# Minibinder variants against a bacterial TIGR02647 family protein

The target was a bacterial TIGR02647 family protein: MLTPPPKLTPDLVAELNFLAHYDLDTMQEGIKVHKDAEPAVIAAVQRLHDKKLVTLADGGYLTALGREVAEALQSTLTILAAK

The starting minibinder was: NNNSSDEDDDNPNYQTVSSKSKYNKKGKEIDKILMDALDLAQKLIETDAEVRRRYDARIRRLLEAGKLSPLNRLKSQLGFLAEVKLLLKARKAQ

In silico complex, binder last:
Amino acid sequence: MLTPPPKLTPDLVAELNFLAHYDLDTMQEGIKVHKDAEPAVIAAVQRLHDKKLVTLADGGYLTALGREVAEALQSTLTILAAK
Amino acid sequence: NNNSSDEDDDNPNYQTVSSKSKYNKKGKEIDKILMDALDLAQKLIETDAEVRRRYDARIRRLLEAGKLSPLNRLKSQLGFLAEVKLLLKARKAQ
């Protein structure tokens, strides 16, 4: 028990939430955050871009690293949502 | 073809998240799922020896590999939430 893992803060949850909206099948499209979206969403996408997980400051496409996170997240969400 | 600038909201290759989209409703569902799973996993780390052992093994594996990057820790934590869910389901099935 050398270091605790980082907790899922509200900021991190907002980032994961955005990534969960990508369609990872062959129908994947880019996502753009409009100016009238909630400030927390706009800020979360900016942080995702700073982390190199999406291609644009207002969203765009997943990068290769972003796809890795989104795939892990959606696999986890599927398991968590199952009966 | 993708020859348009991404400055316009009407770019045909993008879905738009706005105050009018269904994003907020799905987002609340995702938040609840993640927060409930996080709360449960943290309680079990404190009260369940097998869960704690699996948690510690994931951290040790990252440390030994020199892979404590923020990305690798996040992916490991997501996998851990799923692992806890599956462990509990396996216990109920037995």
């Amino acid at each position: 028990m050398l270091t605790p893992p980082p907790k899922l803060t509200p900021d991190l949850v907002a980032e994961l939430n955005f990534l969960a909206h990508y369609d990872l099948d062959t129908m994947q499209e880019g996502i753009k955050v409009h100016k009238d979206a909630e400030p927390a969403v706009i800020a979360a996408v900016q942080r995702l871009h700073d982390k190199k997980l999406v291609t644009l400051a207002d969203g765009g496409y997943l990068t290769a690293l972003g796809r890795e996170v989104a795939e892990a997240l959606q696999s986890t969400l599927t398991i968590l949502a199952a009966k | 073809n993708n020859n348009s600038s991404d400055e316009d909201d009407d770019n045909p290759n993008y879905q738009t998240v706005s105050s009018k989209s269904k994003y907020n409703k799905k987002g609340k569902e995702i938040d609840k799922i993640l927060m409930d799973a996080l709360d449960l996993a943290q309680k079990l780390i404190e009260t369940d020896a097998e869960v704690r052992r699996r948690y510690d093994a994931r951290i040790r594996r990252l440390l030994e590999a020199g892979k404590l990057s923020p990305l690798n820790r996040l992916k490991s934590q997501l996998g851990f939430l799923a692992e806890v869910k599956l462990l509990l389901k396996a216990r109920k099935a037995q």

All structures and binding outcomes described here were predicted by computer, and none was measured.

## Step 1: Y14F

Y14F left predicted affinity essentially unchanged, so the starting design remained the incumbent. On the binder's strand, Phe14 lay against target Gly30, Ile31, Lys32, Gly60 and Tyr61, just as the tyrosine had. The hydroxyl apparently contributed little.

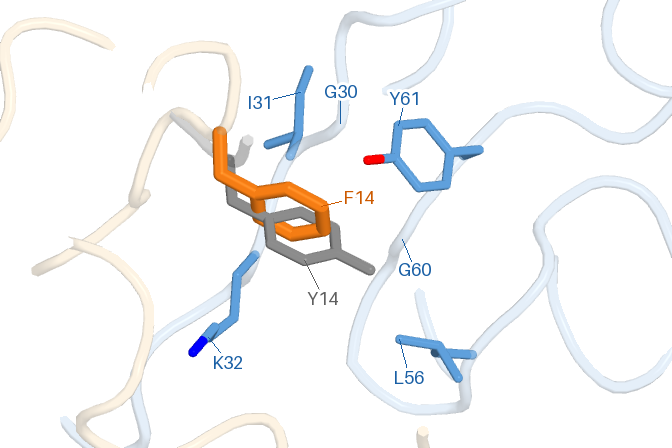
Y14F beside target Gly30, Ile31, Lys32, Gly60 and Tyr61, with the old side chain gray, the new one orange and the target's residues blue. Only one of the repeated predictions is pictured each time, with dashes for its possible hydrogen bonds; some don't hold up in repeat predictions, and the text doesn't count them.

## Step 2: Y23Q + L78F

Y23Q + L78F gave a poorer predicted binder and was dropped. In the binder's second helix, Tyr23 had nestled among target Phe18, His21 and Val41, whereas glutamine only grazed His21. In the fourth helix, Phe78 kept the leucine's contacts and leaned on target Thr76 too. Binder Ser19 also lost its hydrogen bonds to target Asp36. The missing tyrosine ring seemed the likeliest cause, though neither mutation was tested alone.

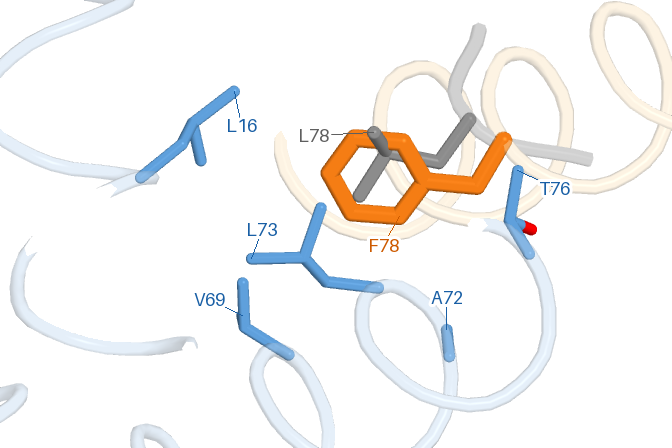
L78F among target Leu16, Val69, Ala72, Leu73 and Thr76.

## Step 3: D6I + K75N

With D6I + K75N, computed binding stayed about level, and the incumbent stood. Binder position 6, in the first helix, made no steady contact either way. In the fourth helix, Asn75 gave up the lysine's salt bridge to target Glu68, and binder Gln77 lost its hydrogen bond to the backbone of target Pro6. Neither polar link appeared essential.

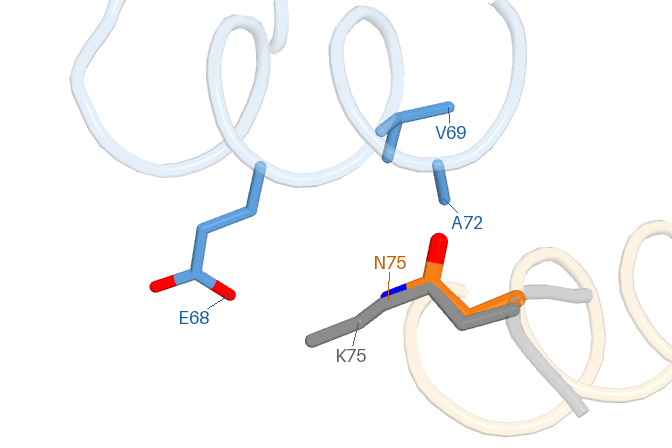
K75N near target Glu68, Val69 and Ala72.

## Step 4: G27A

Predicted affinity rose with G27A, and this variant became the incumbent. Binder residue 27, in the second helix, hydrogen-bonded through its backbone to target Asn17 both before and after. Nothing new formed and some leucine packing elsewhere was lost, so the contacts did not explain the gain. Alanine favors a helix much more than glycine does, and may have steadied this segment.

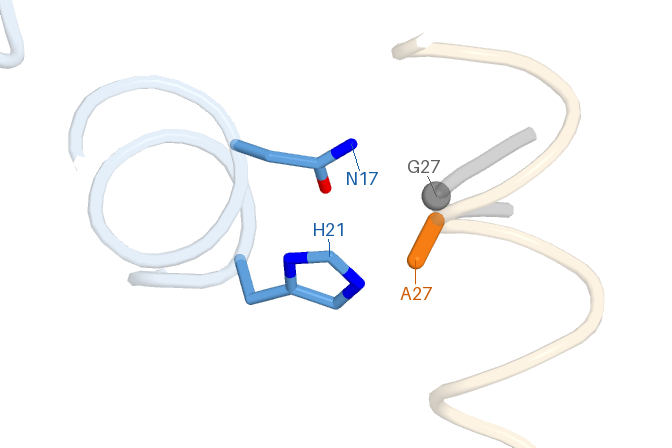
G27A next to target Asn17 and His21.

## Step 5: Y14F

Y14F, now on the Ala27 background, made no appreciable difference to predicted binding and was set aside. Binder Tyr14 had touched target Gly30, Lys32 and Gly60 here, and phenylalanine added Ile31 and Tyr61. The broader footprint brought no evident benefit.

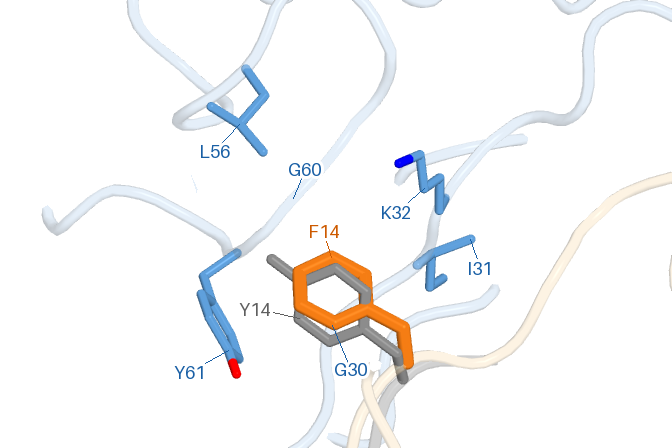
Y14F with target Gly30, Ile31, Lys32, Leu56, Gly60 and Tyr61.

## Step 6: Q15I + I59V

The modelled interaction held steady with Q15I + I59V, and neither mutation was kept. Binder residue 15 paired with the target's strand through backbone hydrogen bonds to Gly30 and Lys32. Isoleucine preserved these, as might be expected of a good strand former, and added contact with target Glu29. Binder position 59, in the third helix, had no lasting target contact in either form.

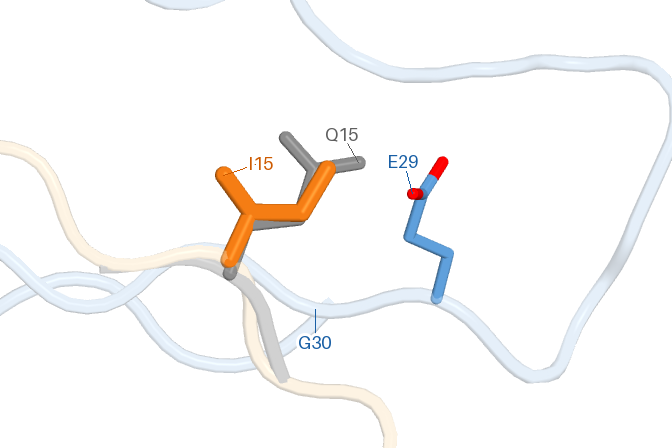
Q15I alongside target Glu29 and Gly30.

## Step 7: N13L

N13L was neither a better nor a poorer predicted binder, leaving the incumbent in place. In the loop before the binder's strand, Asn13 had only brushed target Gln28, Glu29 and Gly30. Leu13 formed a backbone hydrogen bond with that glycine, but its hydrophobic side chain found no steady partner.

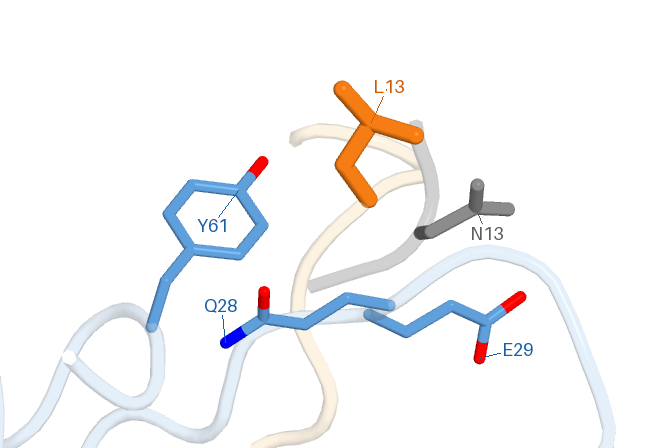
N13L near target Gln28, Glu29 and Tyr61.

## Step 8: S19R

Computed binding hardly moved with S19R, which was not retained. In the loop after the binder's strand, Ser19 had hydrogen-bonded to target Asp36 through both backbone and hydroxyl. Arginine kept the backbone bond and the packing but formed no salt bridge, suggesting that the hydroxyl was dispensable and that a nearby opposite charge need not help.

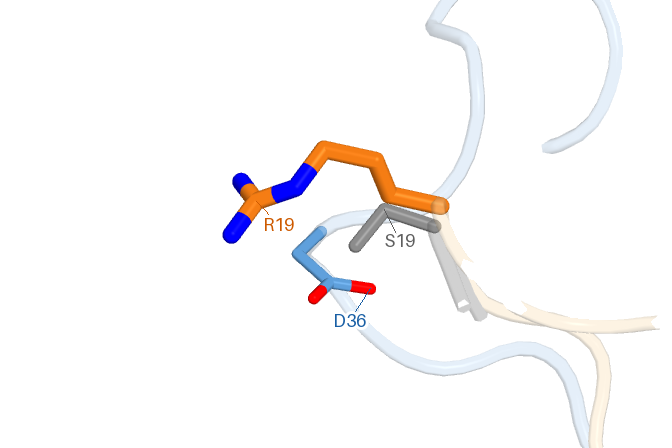
S19R beside target Asp36.

## Step 9: D6L + Y14D

D6L + Y14D produced no real shift in predicted affinity, and the incumbent stayed. Binder residue 6 again lacked a steady contact. On the strand, Asp14 lost the ring's contacts with target Lys32 and Gly60, but stayed against Gly30 and hydrogen-bonded to its backbone. Either that bond compensated, or the ring mattered less than its footprint implied.

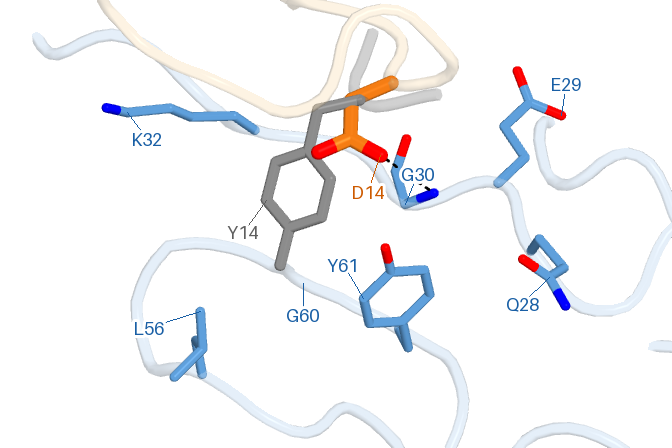
Y14D amid target Glu29, Gly30, Lys32, Gly60 and Tyr61.

## Step 10: D8E + K26Q

D8E + K26Q was predicted to bind about as well as the incumbent and was not carried forward. Either acid at binder position 8, in the first helix, only skimmed target Lys32. In the second helix, Lys26 had rested on target His21, which glutamine scarcely reached. That contact seemed to count for little.

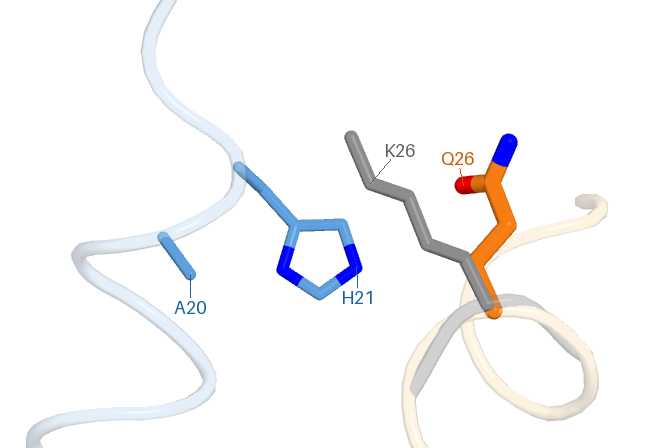
K26Q by target Ala20 and His21.

## Step 11: Y55T + A82L

Predicted affinity fell sharply with Y55T + A82L, and the pair was rejected. In the binder's fourth helix, Ala82 had fitted against target Thr76 and Ile79, while leucine touched only Ile79. A turn to either side, binder Leu78 lost its backbone hydrogen bond to target Thr76, and binder Leu86 lost target Ile79. This suggested that the extra bulk wedged the helices apart. Thr55, in the binder's third helix, made contact with target Pro5, but removing the tyrosine may also have cost something.

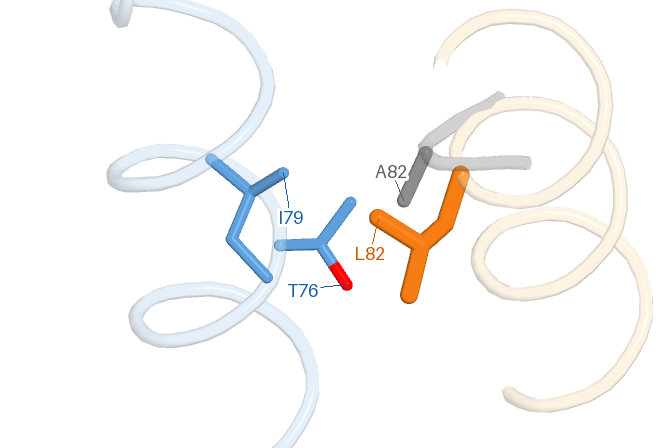
A82L facing target Thr76 and Ile79.

## Step 12: R73Q

R73Q left the modelled interaction about as strong as before and was not adopted. In the binder's fourth helix, Arg73 had made only glancing contact with target Pro4, Pro5 and Pro6, and glutamine just brushed Pro5. With no salt bridge to the target at stake, there was probably little to lose.

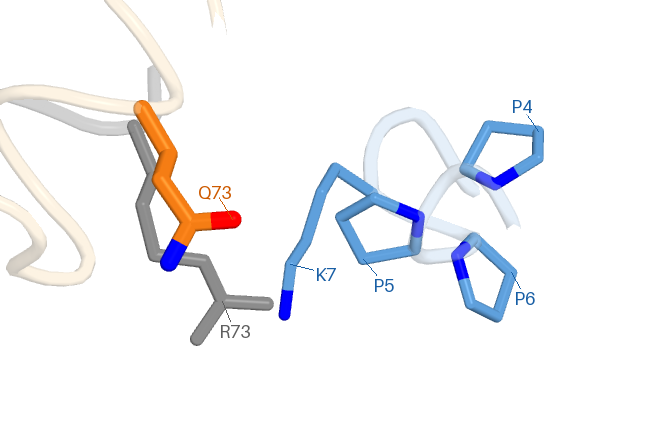
R73Q near target Pro4, Pro5, Pro6 and Lys7.

## Step 13: V17F + Q77V

Computed binding went down with V17F + Q77V, so the incumbent remained. On the binder's strand, Phe17 kept the backbone pairing and reached beyond target Val33 to Phe18, His21, Ile31 and Val41, but nearby binder Ser19 lost all contact with target Asp36. In the fourth helix, Val77 still met target Leu8 but could not hydrogen-bond to Pro6. The large ring may have displaced the loop, or the β-branched valine may have suited the helix poorly. The two effects could not be separated.

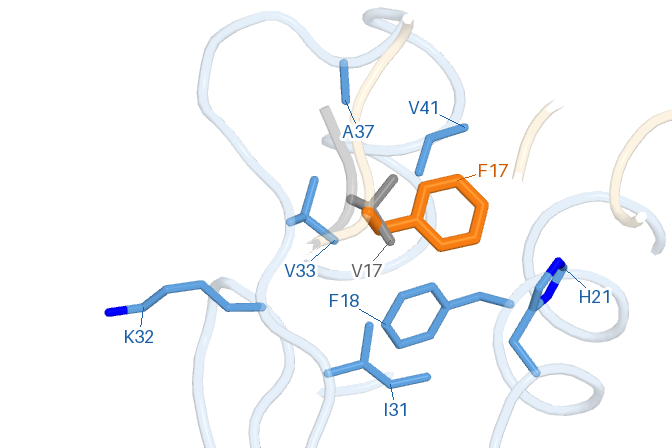
V17F among target Phe18, His21, Ile31, Val33 and Val41.

## Step 14: L78A + L81R

L78A + L81R made a far poorer predicted binder and was discarded. Both positions lay in the binder's fourth helix, where Leu78 had sat against target Leu16, Ala72 and Leu73, and Leu81 had lightly touched target Leu8, Thr76 and Leu80. The variant could not be placed reliably on the target, so its contacts were unknown. Opening a cavity and adding a charge beside a hydrophobic surface were both plausible causes.

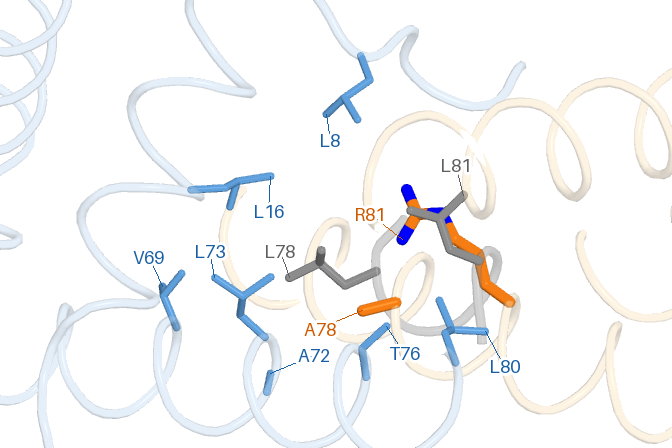
L78A and L81R with target Leu8, Leu16, Ala72, Leu73, Thr76 and Leu80.

## Step 15: L74F + K85L

The modelled interaction got much weaker with L74F + K85L, and neither mutation survived. In the binder's fourth helix, Phe74 kept target Leu12 and Val69 but traded Leu16 for Lys51 and Leu53, as though the ring did not fit the leucine's space. Farther along, Leu85 still touched target Ile79 and Leu80, but lacked the amino group that had hydrogen-bonded to the backbone of target Leu80 and Ala82. Either change could have been responsible.

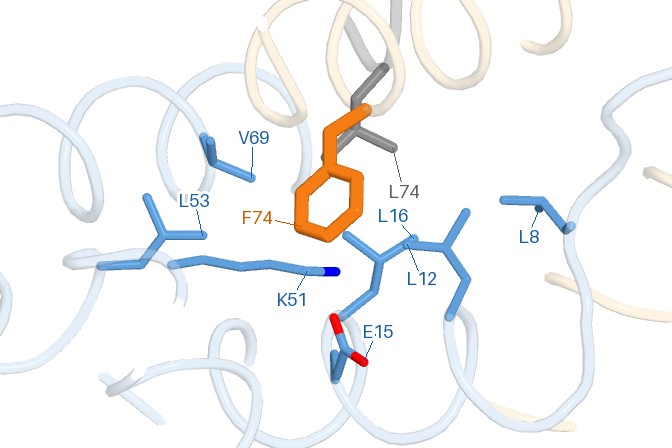
L74F amid target Leu12, Leu16, Lys51, Leu53 and Val69.

## Step 16: Y14F + L38H

Y14F + L38H was predicted to boost binding, and both mutations joined G27A in the incumbent. Binder Phe14 again added target Ile31 and Tyr61. In the second helix, His38 kept the leucine's contact with target Leu8, reached Lys7 and hydrogen-bonded to the Leu8 backbone. Because Y14F alone had been neutral on this same background, the histidine probably supplied the gain, perhaps by offering the target's loop both a packing surface and a polar partner.

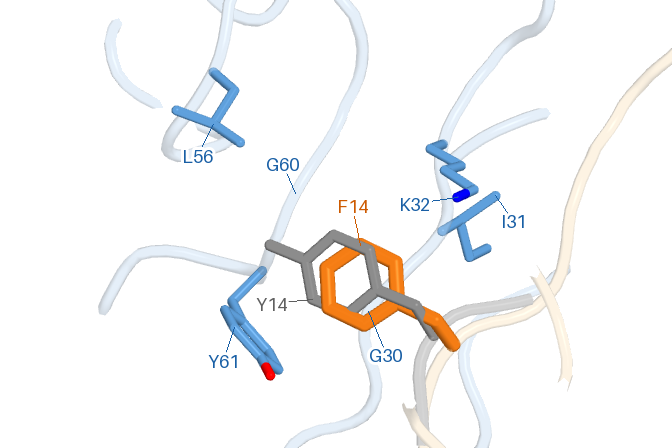
Y14F against target Gly30, Ile31, Lys32, Gly60 and Tyr61.

## Step 17: S19I + Q77Y

With S19I + Q77Y, computed binding went up, and both mutations were kept. Binder Ile19 held target Asp36 much as arginine had. Binder Tyr77 left target Leu8 for Pro5 and Pro6, a reasonable match because aromatic rings stack well on prolines. Binder Ile45 also gained target Pro5, and binder Tyr55 bonded to the backbone of target Thr3, although His38 let go of target Lys7. A closer fit around the target's N-terminal segment was a plausible explanation, but neither mutation was isolated.

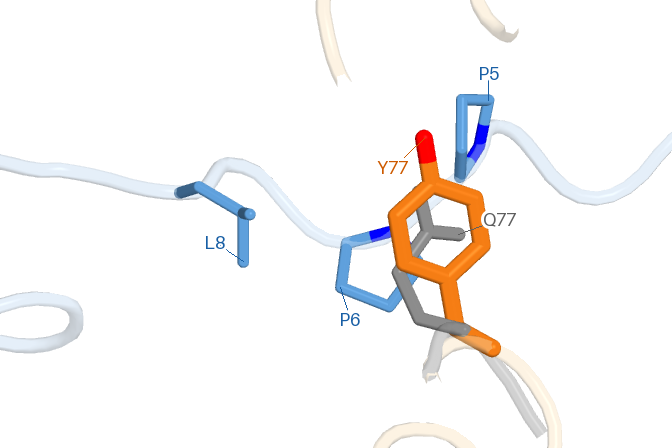
Q77Y beside target Pro5, Pro6 and Leu8.

## Y14F + S19I + G27A + L38H + Q77Y

The variant from step 17 ranked best overall. It was a far better predicted binder than the starting design, and its interface was modelled with confidence.

Its sequence was: NNNSSDEDDDNPNFQTVSIKSKYNKKAKEIDKILMDAHDLAQKLIETDAEVRRRYDARIRRLLEAGKLSPLNRLKSYLGFLAEVKLLLKARKAQ

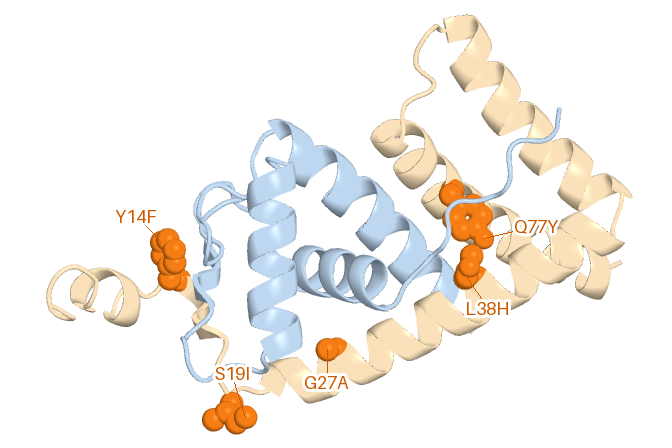
The whole final complex, with the target pale blue, the binder pale orange and the side chains that differ from the start as orange spheres.

## What the predictions favored

The predictions favored hydrophobic packing against the target's helices. Binder Leu34, Leu74 and Leu78 converged on target Leu16, small Ala82 sat against target Thr76 and Ile79, and Lys85 hydrogen-bonded to the target's C-terminal backbone. Aromatic Tyr23 covered target Phe18, His21 and Val41, and alanine was preferred to glycine at binder position 27.

Along the target's proline-rich N-terminal segment, the better predicted binders offered rings with polar groups: histidine at binder position 38 and tyrosines at 55 and 77. At the target's strand, backbone pairing through binder residues 15 and 17 appeared to matter more than the side chains at 13, 14, 15 and 19, which tolerated substitution.

The changes to avoid, each seen only within a disfavored pair, were more bulk at binder positions 17, 74 or 82, a larger or smaller residue at 78, valine at 77, arginine at 81, and the loss of Tyr23, Tyr55 or Lys85. Extra contacts alone did not ensure stronger predicted binding, and the safest side chains seemed to be those that fitted without disturbing their neighbors.